The starting design was a 64-residue minibinder with two helices, and it had no reliably predicted way of sitting on its target, the fluoride-specific ion channel FluC from Arsenicicoccus. Every structure and binding outcome here was computed, and nothing was measured.

Target sequence: MRLVDTLCLAVGAGLGSMVRYAVALRAPSREDLPRGAVATTAVNVTASLLIGMMLHWFVTGGLAQPLYALVGMGFAGSLGSWSPLAVGCAELVHRREWTLLATYLGGNVLGGVLAATLGWAVAGAA

Starting binder sequence: NPLFIYSVTESLKNELDDIDDDDDEAKEKMEFLIAGVTIALYFGKQFLEFFFDFHYYVFDYDDN

Modelled complex:
């Protein structure tokens, strides 16, 4: 792994984490959902879309290796996190709110998979 | 972690570049392999993060 790729990965990861934190501070809250549930869902779906797009472009030779490190793995990889998802799901377990748990967990998992698939398809169409 | 996923993808891409240009079938199979492995590693990492934090906050958070 080249030095420039490592530096790009680190810079991207820092930026992704900063954006995730900023979204967590500014996202609307819903009283029926865990704290930060809207932000967590938004960043996880967005990160999955970016991963799909960047991966398609990288594999097909349309994306330079430092750019893949910066955007695909660094930024998108740090933007999405299932750790806050787990905390929110645990909160819903403690509240005994099983319908919201299924919706929140299922929405993030399925949303992430669908977004990654869509991202791959979009990159292929371009 | 992102460094591991990137390193695996880079290694497989280098193997793709070594494939004979006349073997289009091998190139397509390698491209699907790289995509599949990378996606599996990404979501696998996310699942492990979820599992440990969920277990901690459901079962261990209130323990002394």
């Amino acid at each position: 792994m080249r030095l420039v790729d490592t530096l790009c990965l680190a810079v991207g990861a820092g930026l992704g984490s900063m954006v995730r934190y900023a979204v967590a501070l500014r996202a609307p809250s819903r009283e029926d959902l865990p704290r930060g549930a809207v932000a967590t869902t938004a960043v996880n779906v967005t990160a999955s879309l970016l991963i799909g797009m960047m991966l398609h472009w990288f594999v097909t030779g349309g994306l330079a290796q430092p750019l893949y490190a910066l955007v695909g793995m660094g930024f998108a990889g740090s933007l999405g996190s299932w750790s806050p998802l787990a905390v929110g799901c645990a909160e819903l377990v403690h509240r005994r709110e099983w319908t919201l748990l299924a919706t929140y967990l299922g929405g993030n998992v399925l949303g992430g998979v669908l977004a990654a698939t869509l991202g791959w398809a979009v990159a292929g169409a371009a | 972690n992102p460094l591991f996923i990137y390193s695996v993808t880079e290694s497989l891409k280098n193997e793709l570049d070594d494939i004979d240009d006349d073997d289009d079938e091998a190139k397509e199979k390698m491209e699907f392999l790289i995509a599949g492995v990378t996606i599996a590693l990404y979501f696998g990492k996310q699942f492990l993060e979820f599992f440990f934090d969920f277990h901690y906050y459901v079962f261990d958070y209130d323990d002394n």

Each round made one or more swaps in the current lead, the best binder up to that point.

## Round 1: E10I, Q46F, F50M

Following E10I in helix 1 and Q46F and F50M in helix 2, the target was predicted to be bound worse than by the starting design. Neither version had a dependable placement, so contacts could not explain the drop. The swaps were discarded.

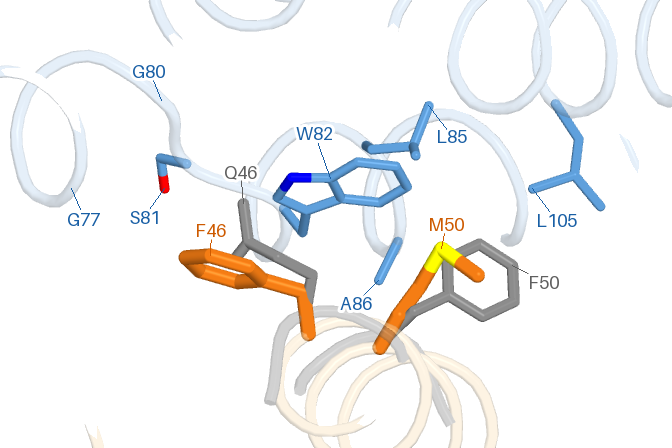
F50M and Q46F, with old side chains gray, new ones orange, and target residues including W82, L85 and A86 blue. The close-ups each come from a single predicted structure, whose polar contacts are dashed; the description keeps to bonds found in a majority of the models.

## Round 2: E10K

The thing to know about E10K is that it left the predicted interaction about the same. Reversing this charge in helix 1 still gave no clear placement, and the starting design remained the current lead.

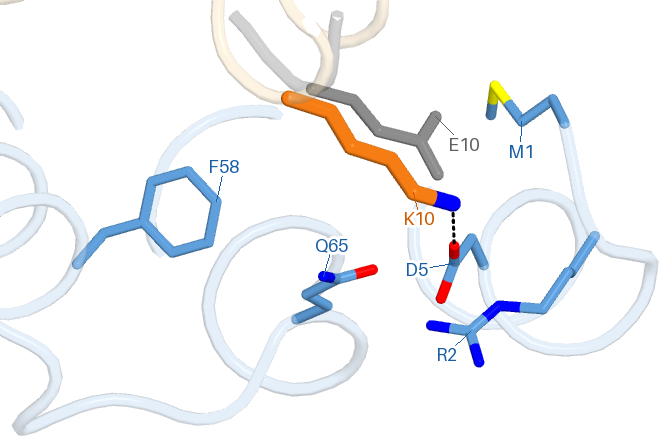
E10K with target residues including R2, D5 and Q65.

## Round 3: Y6F, E31R

Predicted affinity after Y6F and E31R improved, and the binder took up a definite position. In helix 1, F6 nestled among target M1, D5, L9, Q65, Y68, A69 and M73, while R31 in helix 2 lay against target V59. Shedding tyrosine's hydroxyl may have suited that partly greasy pocket, though neither swap was tested alone. Both were kept.

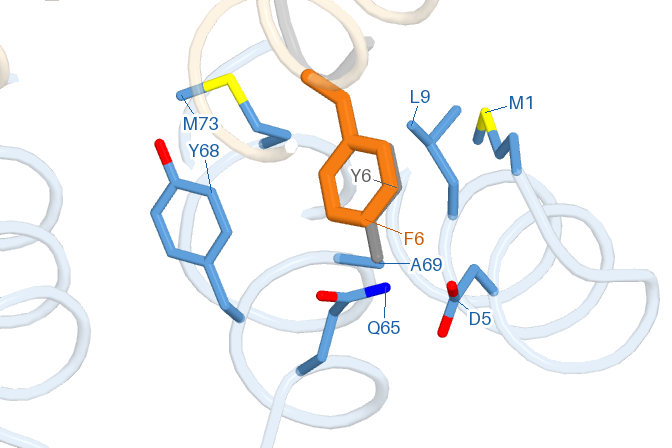
Y6F with target residues including L9, Y68, A69 and M73.

## Round 4: P2N

The binder was altered by P2N, and its modelled grip tightened. At the start of helix 1, proline had only grazed target L9 and M73. Asparagine hydrogen-bonded to the backbone of target M73 and rested against target G77, although binder F6 lost touch with target L9. An amide can donate hydrogen bonds where proline cannot, which probably helped. N2 joined the current lead.

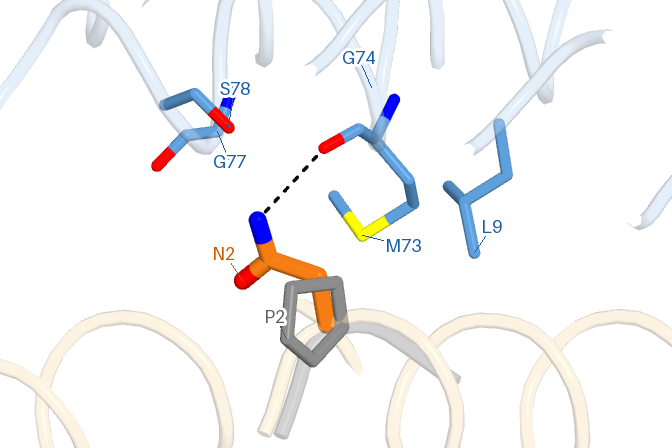
P2N with target L9, M73, G74, G77 and S78.

## Round 5: I5Y

With I5Y, the binder was expected to bind far less avidly. I5 in helix 1 had leaned on target M73, whereas the variant could not be placed reliably. Tyrosine may have been too bulky or polar for this spot, and isoleucine stayed.

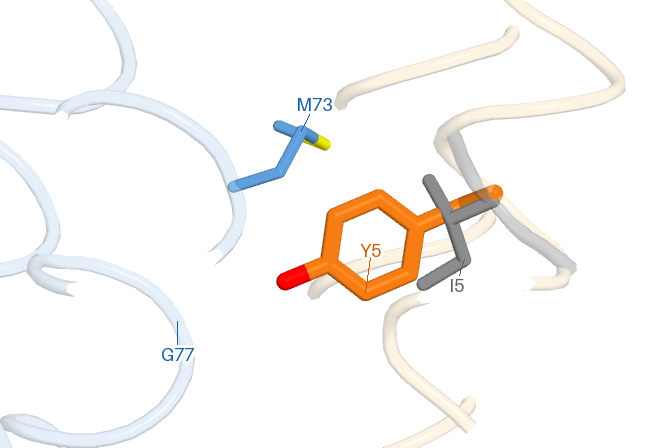
I5Y with target M73 and G77.

## Round 6: L3F

Following L3F, the target was predicted to be bound better than by the current lead. In helix 1, phenylalanine kept leucine's contacts with target M1 and L9 and also reached target T6, while binder N2 settled against target M73. The broader ring plausibly covered this patch more fully, and it was carried forward.

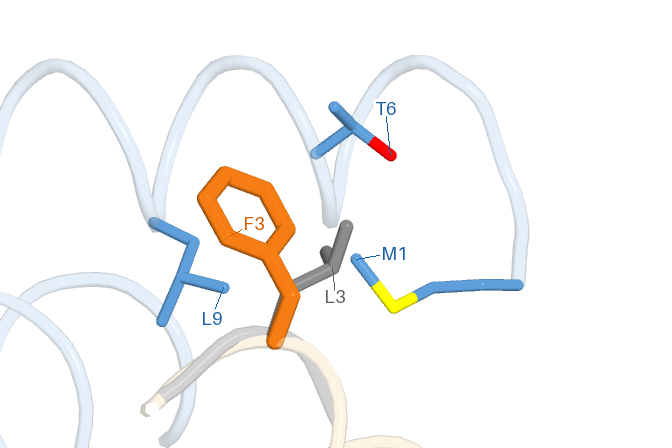
L3F with target M1, T6 and L9.

## Round 7: Y42V

The thing to know about Y42V is that it weakened the computed interaction. Y42 in helix 2 had pressed against target I51, but valine only brushed target I51 and M73, probably because it was too short. Binder F6 regained target L9 without making up the difference, so Y42 stayed.

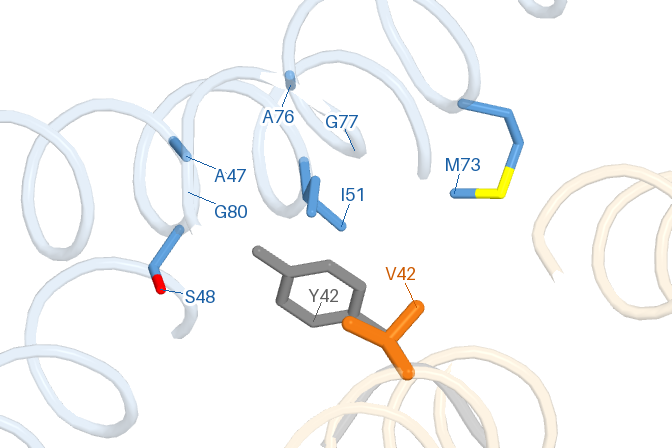
Y42V with target residues including I51, M73 and G77.

## Round 8: K13L, Q46K

Predicted affinity after K13L and Q46K fell sharply. In helix 1, L13 touched target F58 and V59 as lysine had. In helix 2, K46 stayed against target W82 but traded glutamine's hydrogen bond to that residue's backbone for bonds to the backbone of target G77 and G80.

Some contacts formed elsewhere, but binder T9 lost target Y68, and binder L16 and R31 lost target V59. A charge in the interface may have been costly, though the two effects could not be separated. Neither swap was kept.

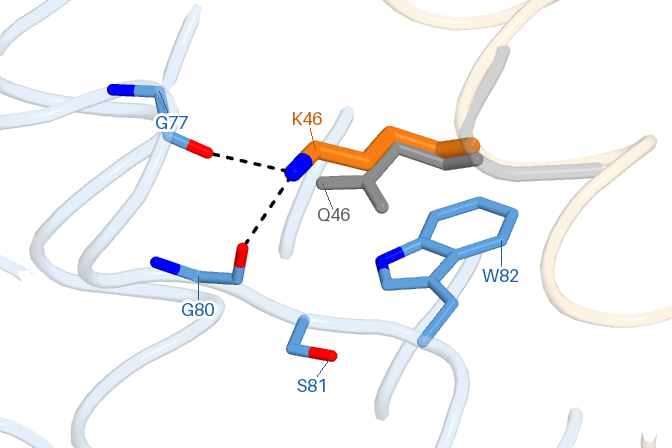
Q46K with target G77, G80, S81 and W82.

## Round 9: N2P, F3E, R31E

The binder was altered by N2P, F3E and R31E, and its modelled grip loosened greatly. Proline gave up asparagine's hydrogen bonds to target M73 and S78. Binder E3 set a charge against nonpolar target M1 and L9, and binder E31 merely skimmed target V59, whose backbone arginine had hydrogen-bonded. Any of these could have hurt, and all were dropped.

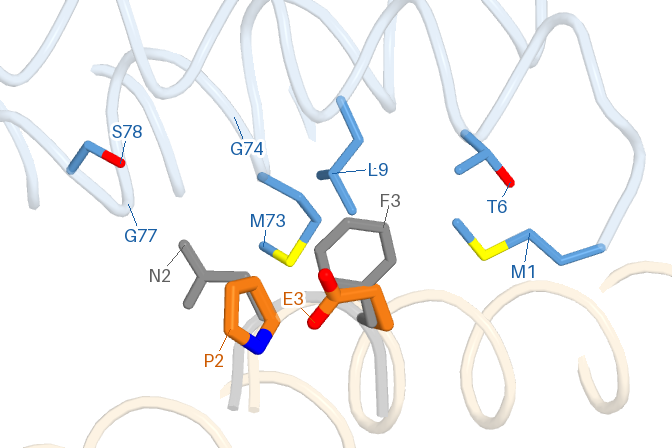
N2P and F3E with target residues including M1, L9, M73 and S78.

## Round 10: D20P, F32H, L33K

With D20P in the connecting loop and F32H and L33K in helix 2, the binder was expected to bind more avidly. Positions 20 and 33 made no lasting target contact before or after, and histidine only grazed target W120, where phenylalanine had rested. Binder N2 gained a hydrogen bond to the backbone of target G77, while binder T9 lost target Y68. The swapped residues' own contacts did not explain the gain, but all three entered the current lead.

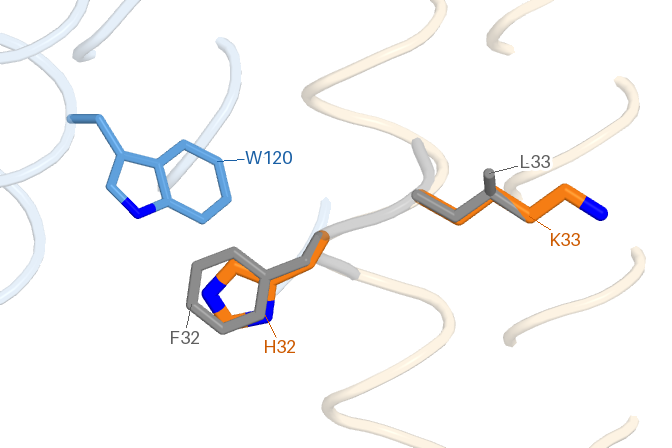
F32H and L33K with target W120.

## Round 11: F43L, F54E

Following F43L and F54E, the target was predicted to be bound far worse, with no trustworthy placement. In helix 2, F43 had lain against target W82, G112 and V113, and F54 against target C89, A90 and V93. Shrinking one side chain and charging the other probably undermined hydrophobic packing, in unknown shares. Both phenylalanines stayed.

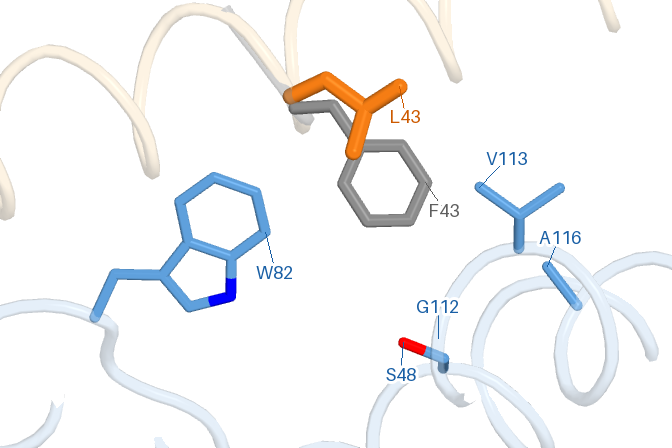
F43L with target residues including W82, G112 and V113.

## Round 12: A40G, L48K, D63H

The thing to know about A40G, L48K and D63H is that together they strengthened the computed interaction. Positions 40 and 48 in helix 2 and 63 in the tail had no consistent contact with the target in either version. However, binder I39 now reached target A116, and binder Q46 added a hydrogen bond to the backbone of target G80. The benefit was presumably indirect, and all three were kept.

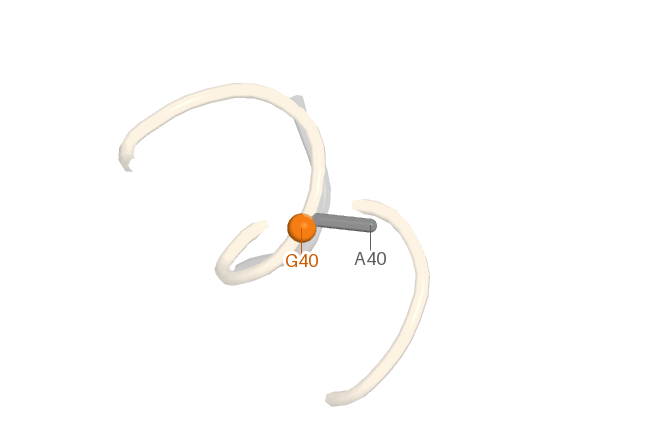
A40G, with no target residue near enough to be drawn.

## Round 13: F6I, T9V, R31W

Predicted affinity after F6I, T9V and R31W was greatly reduced, and the binder's placement became uncertain. Binder F6 had filled the pocket around target Y68 and M73, while binder T9 and R31 had touched target F58 and V59, respectively. Losing the ring at position 6 was a plausible cause, though it was not isolated. The swaps were discarded.

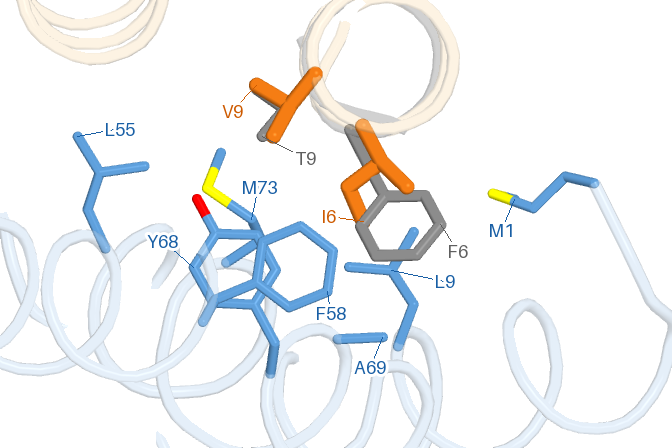
F6I and T9V with target residues including F58, Y68 and M73.

## Round 14: A35I

The binder was altered by A35I in helix 2, and its modelled grip loosened. Isoleucine kept alanine's contact with target W120 and added target L55, but binder I39 lost target A116 and binder Y42 lost target G77. The extra bulk may have propped the helix away, gaining a local contact at its neighbours' expense. A35 stayed.

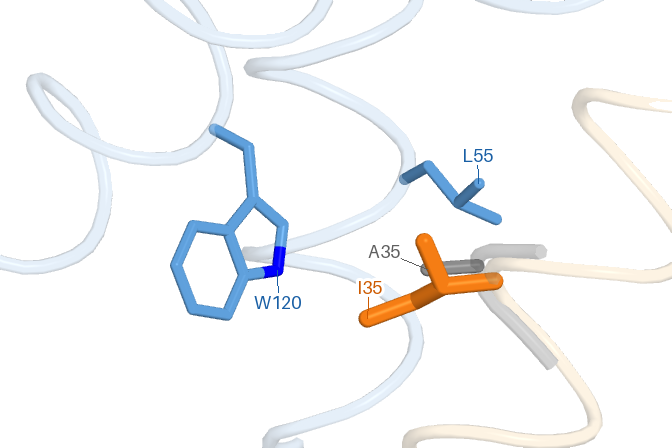
A35I with target L55 and W120.

## Round 15: F3L, A35E, F47D

With F3L, A35E and F47D, the binder was expected to bind far less avidly. Each position kept its partners: 3 met target M1 and L9, 35 met target W120, and 47 brushed target W82. Despite small additions elsewhere, binder N2 lost its packing against target M73 and G77 and its hydrogen bond to the latter. Acidic groups beside tryptophans and a smaller side chain at position 3 could each have contributed. None was kept.

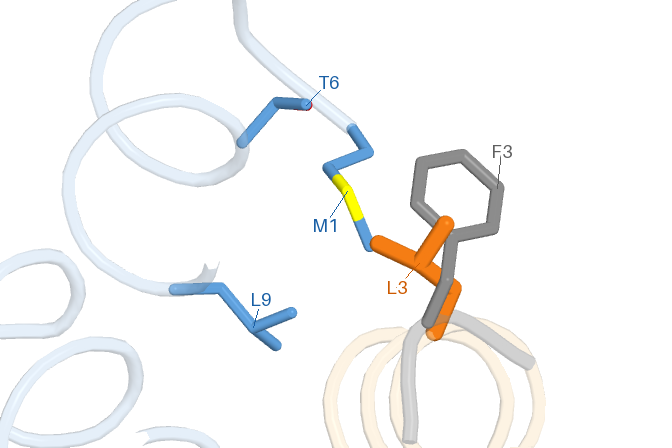
F3L with target M1, T6 and L9.

## Round 16: K13Y, F43H, F54M

Following K13Y, F43H and F54M, the target was predicted to be bound far worse, and no reliable arrangement emerged. Binder K13 had lain across target F58 and V59, and both phenylalanines had covered largely nonpolar patches. As in round 11, replacing those rings together may have been the trouble, although K13Y could also have mattered. The current lead stood.

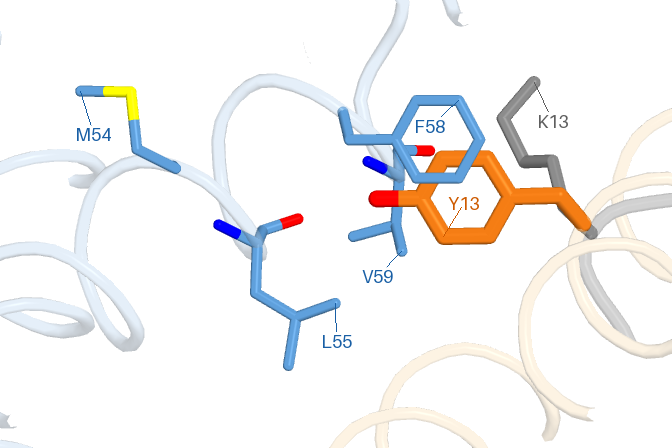
K13Y, with the variant laid onto the earlier design's pose, and target M54, L55, F58 and V59.

## Round 17: N2W, I5Y, Q46M

The thing to know about N2W, I5Y and Q46M is that they greatly weakened the computed interaction. All three new side chains touched the target, with binder Y5 against target M73. Yet position 2 lost its hydrogen bonds to target M73, G77 and S78, and position 46 lost those to target G80 and W82. Packing apparently could not replace these bonds, though I5Y had also fared badly alone. The swaps were dropped.

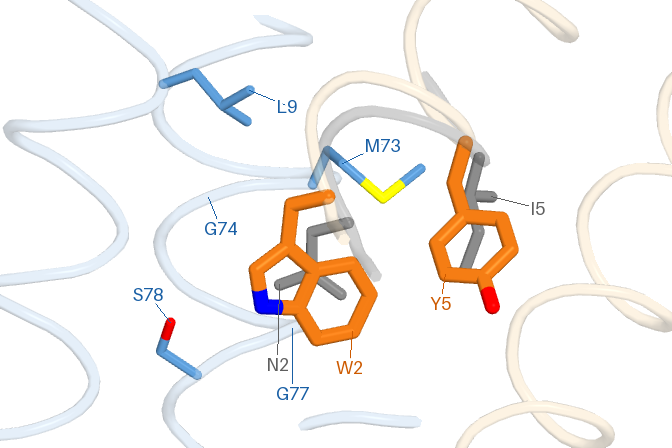
N2W and I5Y with target residues including M73, G77 and S78.

## The final design

The best design came from round 12 and was predicted to bind far better than the start, through a confidently modelled interface. It carried P2N, L3F, Y6F, D20P, E31R, F32H, L33K, A40G, L48K and D63H.

Final binder sequence: NNFFIFSVTESLKNELDDIPDDDDEAKEKMRHKIAGVTIGLYFGKQFKEFFFDFHYYVFDYDHN

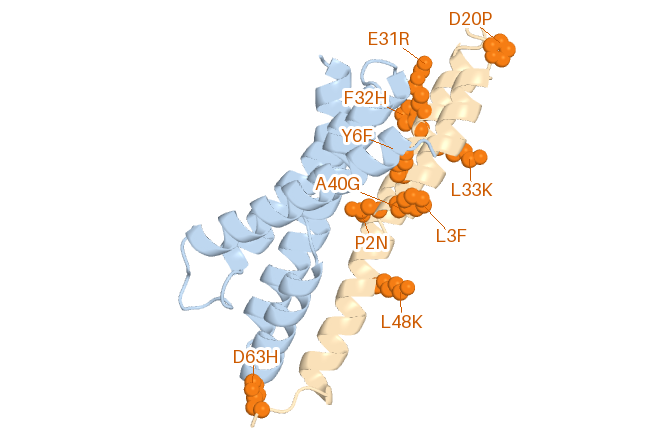
The whole final complex, with the target pale blue, the binder pale orange, and side chains that differ from the start as orange spheres.

## What this target wants

The predictions favored aromatic side chains on the target's nonpolar patches. In helix 1, binder F3 covered target M1 and L9, and binder F6 filled the pocket around target Y68 and M73. In helix 2, binder Y42 reached target I51, binder F43 met target W82 and V113, and binder F54 met target A90 and V93, though those two phenylalanines were only ever changed together.

They also favored neutral amides at binder positions 2 and 46, where the target's backbone offered hydrogen bonds, along with isoleucine at 5, a small alanine at 35 and, less certainly, arginine at 31. They argued against extra bulk at 5 or 35 and a short side chain at 42. On the weaker evidence of combined swaps, they also disfavored acidic residues on nonpolar patches and trading either amide for a greasy residue, or binder Q46 for a charged one.